# Tuning a nanobody against a YopX family protein

Our target was a YopX family protein from Clostridium.

Target sequence: MKAKDFTLKVVNEIEDNNFEILNFKPYMSYESFIGCILGGAEILRPTGITDVGGDMIYENYIIEVEELIGDKRKYKCIVQYNDSKARFEAKEIRKDMKYIHVFEILNSLCKLKIIGNIYQNPKLLK

Starting nanobody, numbered sequentially along the chain: EVQLLESGGGLVQPGGSLRLSCAASGRTSSIKNVGWFRQAPGKGREFVATIRKIDGSTYYGDSVKGRFTISRDNSKNTAYLQMNSLRAEDTAVYYCAAAGRYLVYEDDPEEYAYWGQGTQVTVSS

Structure prediction before any mutation:
Amino acid sequence: MKAKDFTLKVVNEIEDNNFEILNFKPYMSYESFIGCILGGAEILRPTGITDVGGDMIYENYIIEVEELIGDKRKYKCIVQYNDSKARFEAKEIRKDMKYIHVFEILNSLCKLKIIGNIYQNPKLLK
Amino acid sequence: EVQLLESGGGLVQPGGSLRLSCAASGRTSSIKNVGWFRQAPGKGREFVATIRKIDGSTYYGDSVKGRFTISRDNSKNTAYLQMNSLRAEDTAVYYCAAAGRYLVYEDDPEEYAYWGQGTQVTVSS
């Protein structure tokens, strides 16, 4: 990833649970960025992995996973960073059990498609 | 750092009602889920209810569904557990818990990083 292509995602609450995701690049002015951070805005970490459409997958994105071999299951995951293990994880959105994937391994075995994020699409977690 | 303080526990008769409060202080903007767990004597910790900050959605344990209601006042950083139609088996220490990230497995106590000291609820005639 070249520095000019690096984009931070900042979650901005416009009004009453209405969110937008702002793009900040390293070469832009930091005054607006610092203002957002001091206001308590969340920063989403890029995973460094793109979906099938070429879009960068970020922290708290919701993805559809399609397994390429075996049962060829299709399911939804939320992508989150595990600070204690210093890695991204994909947590299956399901009610019957916990199933947590190491994101890098999941990407090597499956097709990934961004279908939303928790801020704009919270109903996908149900 | 987030601190949680429960209040509103006490003695109540069967069929009665009680409202628990959980006041959050510290870095409250980091809180993404607030929930309640309970522990009766000699038993493990049981999930009661949780509320998600981002959309206000709620989830309840099977034993309390229909009788308990969780709510949140974002302006006061306070969550409430309204407990109706109380039964003897609801007797427990009730703990408020909070998570600093959005949860998928909302009924798992290991997902919650912050815990209150607990408040006793006793349902007895």

Nothing was assayed; all structures and binding effects are model predictions.

## 1. I54V

We began with I54V, which will presumably bind on par with the starting design. In the binder's CDR2, isoleucine had rested against target F19 and Y119; valine kept both and added I118. Binder R101 also gained bonds to the target's Y81 backbone and D83, yet none of this brought an advantage, and we kept the starting design.

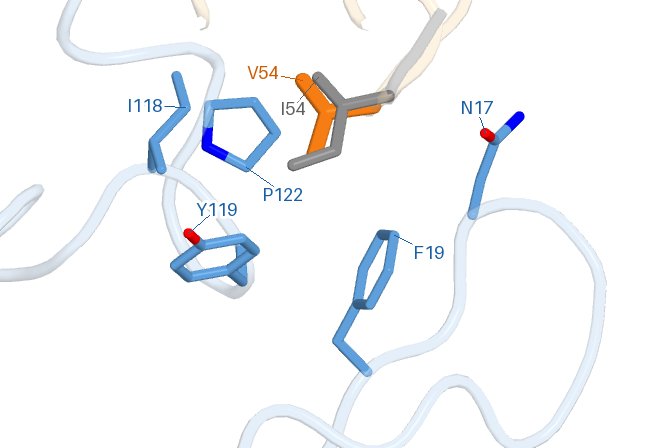
I54V near target F19, I118 and Y119, with the old side chain gray, the new one orange and target residues blue. Here and below, any dashes link polar atoms that lie close in one sampled model; the description keeps to bonds found in a majority of the models.

## 2. I54L+D55Y

Carrying I54L+D55Y, the binder formed a stronger predicted interaction than the starting design. Leucine added target I118 to F19 and Y119. Next door, aspartate had touched only target P122, whereas tyrosine also lay against N17 and F19 and hydrogen-bonded with N17 and the Y119 backbone. Fuller coverage of this largely hydrophobic patch probably helped, though we could not divide the credit between the mutations. This became the current lead.

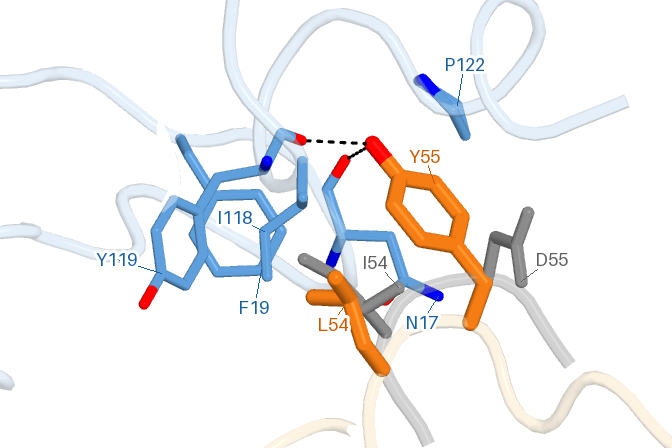
I54L+D55Y beside target N17, F19, I118, Y119 and P122.

## 3. E111P

The model suggested that E111P left affinity far lower than before. This CDR3 glutamate had formed salt bridges with target K91 and K98; with proline, the binder could not be placed reliably. Proline removes the charge and constrains the backbone, and either might have been responsible.

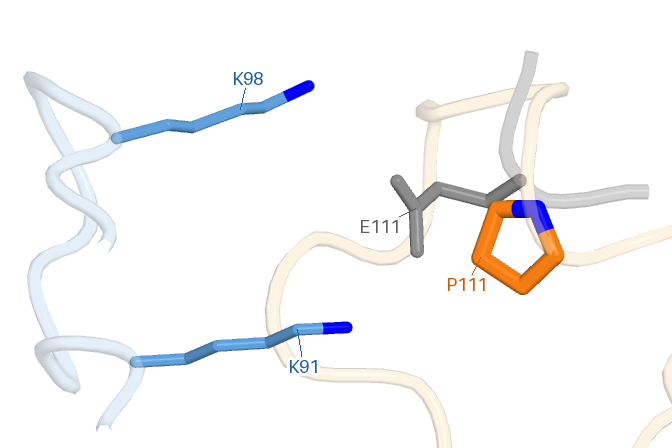
E111P with target K91 and K98.

## 4. Y55R

Should Y55R be adopted, the target was expected to be held much more weakly. The tyrosine had covered target N17, F19 and P122, and the arginine variant found no convincing binding position. A flexible, charged chain was presumably a poor substitute for a flat ring there.

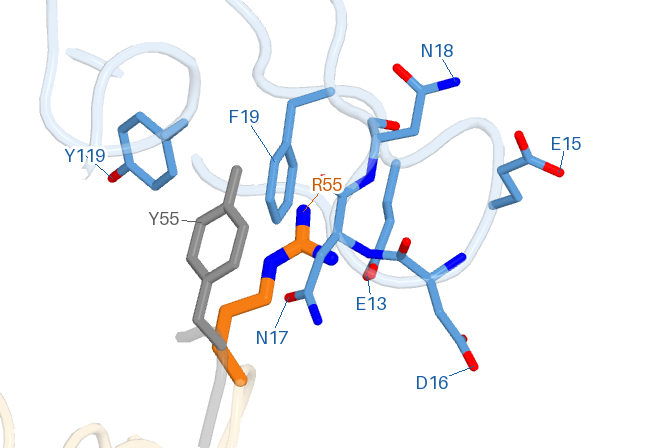
Y55R overlaid on the earlier design's pose, near target N17, F19 and Y119.

## 5. E111D

The E111D variant was predicted to bind about as well as the current lead, which we retained. The shorter aspartate kept the salt bridge to target K98 but lost the one to K91. So an acid of either length seemed to serve, and the K91 bridge looked dispensable.

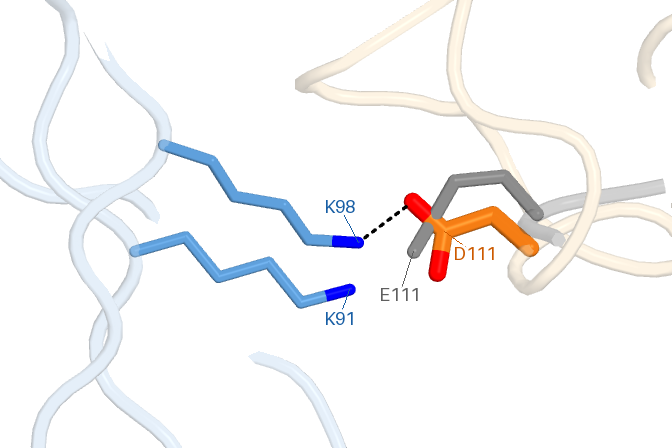
E111D with target K91 and K98.

## 6. Y55N+Y105N

With Y55N+Y105N, the computed interaction was far weaker than the current lead's. Binder Y55 had covered the target's F19 patch, while Y105, in CDR3, had lain against target K91, K98 and I100 and hydrogen-bonded to the backbone of E92 and Y99. Without these rings no trustworthy complex emerged, but this trial alone could not tell us which loss mattered.

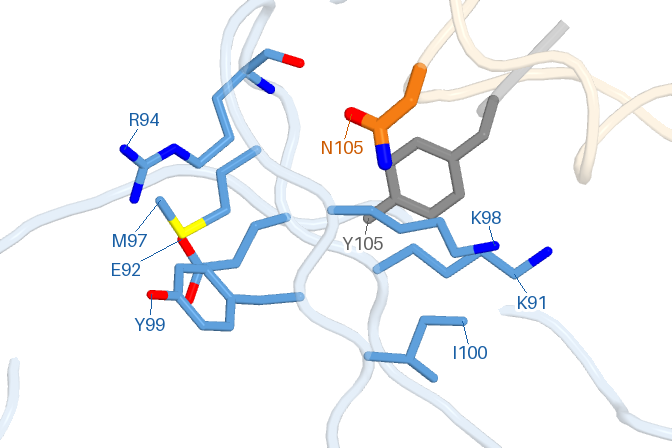
The Y105N site of Y55N+Y105N, among target K91, E92, K98, Y99 and I100.

## 7. Y105N

Y105N by itself, the model suggested, also left affinity far lower, again with no dependable pose. Asparagine can hydrogen-bond, but it probably lacked the reach and surface to replace tyrosine against target K91, K98 and I100. This mutation sufficed to explain the previous result, leaving the effect of Y55N unknown.

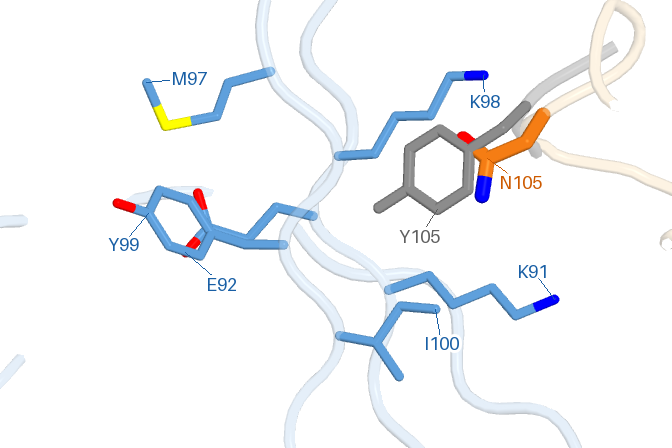
Y105N among target K91, E92, K98, Y99 and I100.

## 8. R101N

With R101N adopted, the target was predicted to be held more tightly. The CDR3 arginine had put a positive charge close to target K91. Neutral asparagine instead nestled against target Q80 and hydrogen-bonded to the Y81 backbone, while binder E110 gained a salt bridge to target K98. Relief of repulsion plausibly contributed, outweighing small contact losses at binder Y55 and V104. This became the current lead.

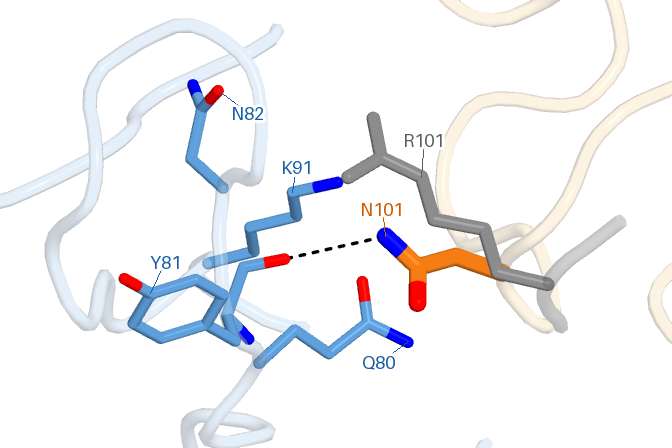
R101N beside target Q80, Y81 and K91.

## 9. L54F

The L54F variant was expected to bind far more weakly than the current lead. Phenylalanine still met target F19 and Y119 but lost I118. Its neighbors changed too: despite small gains elsewhere, binder Y55 lost target F19 and binder Y102 no longer leaned on target E42. The ring may have been too bulky for this spot.

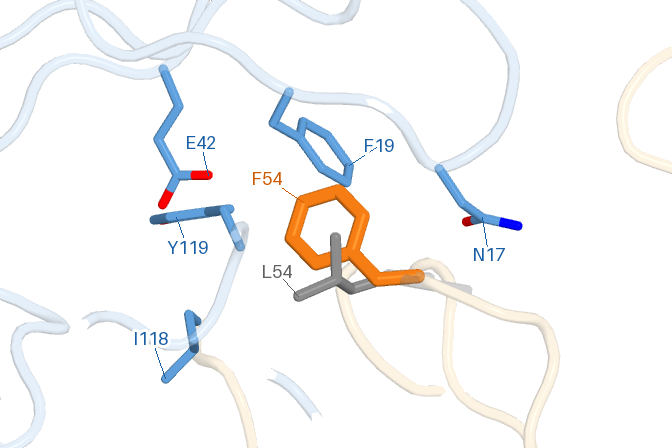
L54F near target F19, E42, I118 and Y119.

## 10. L54R

Carrying L54R, the binder had a much weaker modelled interaction than the current lead, and its placement was uncertain. Leucine had sat against target F19, I118 and Y119, where burying a long, charged side chain would probably be costly. Taken together, the variants here pointed to a modest aliphatic residue.

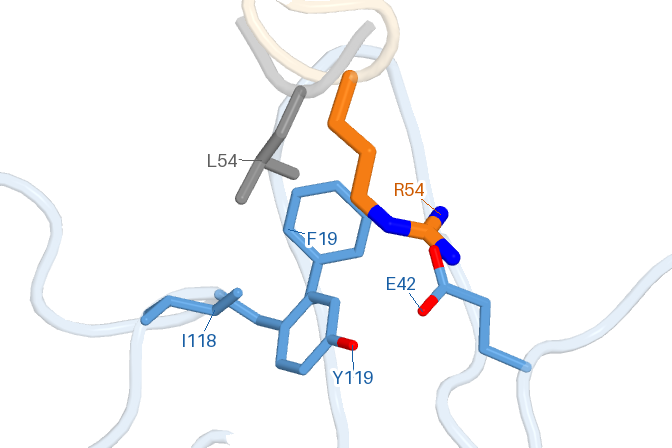
L54R overlaid on the earlier design's pose, near target F19, I118 and Y119.

## 11. V104I

The model suggested that V104I raised affinity. In the current lead, this CDR3 valine had touched only target I78; isoleucine also reached K91 and I93. An extra carbon apparently filled out the hydrophobic contact, even though binder E110 lost its salt bridge to target K98. We carried this forward as the current lead.

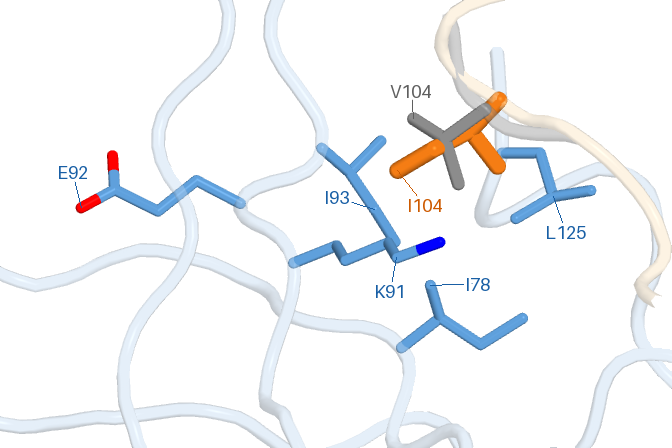
V104I against target I78, K91 and I93.

## 12. R52E

Were R52E adopted, the model expected the target to be held more weakly. The CDR2 arginine had only grazed target L125, and glutamate made no lasting contact. Elsewhere, binder I104 lost target K91, while binder Y55 gained a hydrogen bond to the target's I118 backbone. These shifts did not clearly explain the decline.

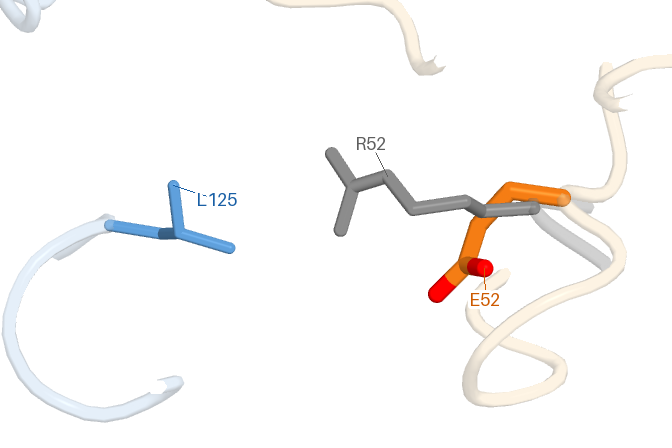
R52E near target L125.

## 13. Y105L

The Y105L variant will presumably bind far more weakly than the current lead; it yielded no credible complex. Leucine offered hydrophobic surface for target K91, K98 and I100, but no hydroxyl for the backbone of E92 and Y99. Since polar asparagine had fared badly too, the site likely needed ring and hydroxyl together.

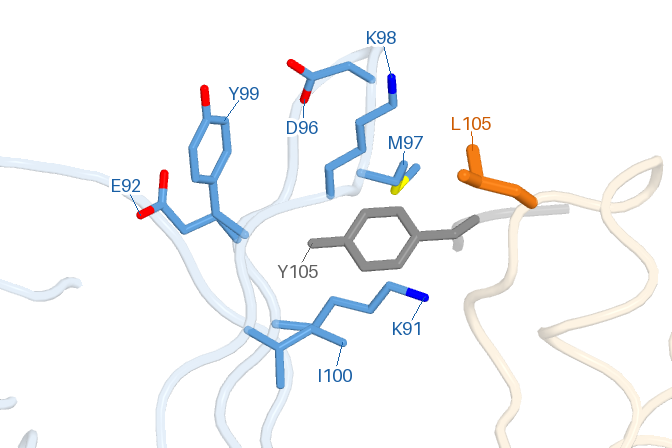
Y105L among target K91, E92, K98, Y99 and I100.

## 14. Y102W

With Y102W, the predicted interaction fell far below the current lead's. This CDR3 tyrosine had fitted against target E42, I118 and Y119, hydrogen-bonding to E42 and, through its own backbone, to Q80. The tryptophan variant could not be positioned with confidence, perhaps because its ring is larger and lacks the hydroxyl.

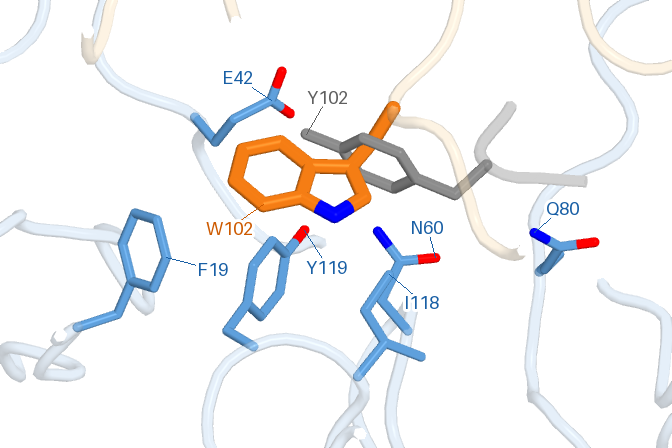
Y102W near target E42, Q80, I118 and Y119.

## 15. L54F+Y55H

The model suggested that L54F+Y55H left affinity far lower than before. Phenylalanine traded target I118 for E42. Histidine preserved the tyrosine's contacts and added a backbone hydrogen bond to target N17, and binder K32 formed a salt bridge with target E42. Because L54F alone had already caused a large drop, we could not blame the histidine.

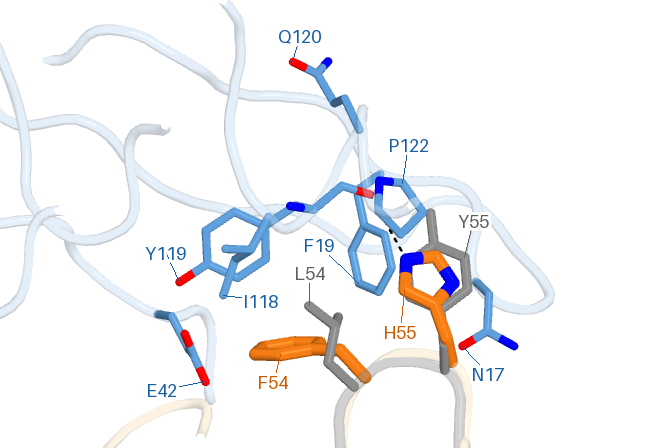
L54F+Y55H beside target N17, F19, E42, I118, Y119 and P122.

## What this target wants

The best design came from trial 11 and carried I54L+D55Y+R101N+V104I. It was predicted to bind far better than the starting nanobody, with moderate confidence in the modelled interface.

Final sequence: EVQLLESGGGLVQPGGSLRLSCAASGRTSSIKNVGWFRQAPGKGREFVATIRKLYGSTYYGDSVKGRFTISRDNSKNTAYLQMNSLRAEDTAVYYCAAAGNYLIYEDDPEEYAYWGQGTQVTVSS

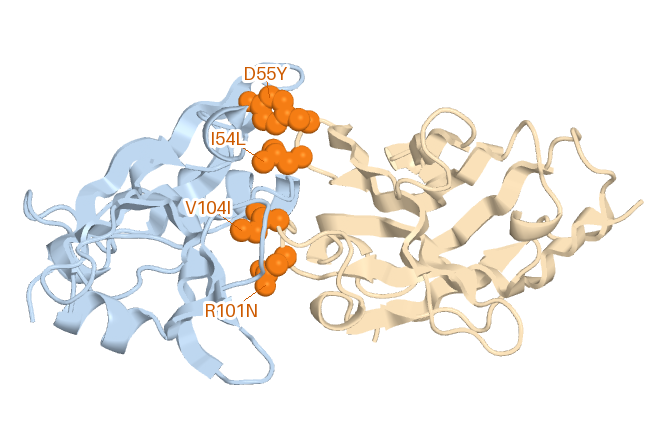
The final complex, with the target pale blue, the binder pale orange and side chains that differ from the start as orange spheres.

So what did the predictions favor? In the binder's CDR2, they favored a modest aliphatic residue at 54, against target F19, I118 and Y119, paired with tyrosine at 55 over target N17, F19 and P122.

In CDR3, they favored neutral asparagine at 101 beside target Q80 and Y81, and isoleucine at 104 against target I78, K91 and I93. Tyrosine suited both 102, by target E42, and 105, by target K91, K98 and I100, supplying packing and hydrogen bonds together. Acids complemented the target's lysines: binder D108, never varied, paired with K98, and either glutamate or aspartate served at 111.

The predictions argued against phenylalanine at binder position 54, arginine at 54 or 55, glutamate at 52, tryptophan at 102, asparagine or leucine at 105, proline at 111, and a positive charge at 101 close to the target's K91.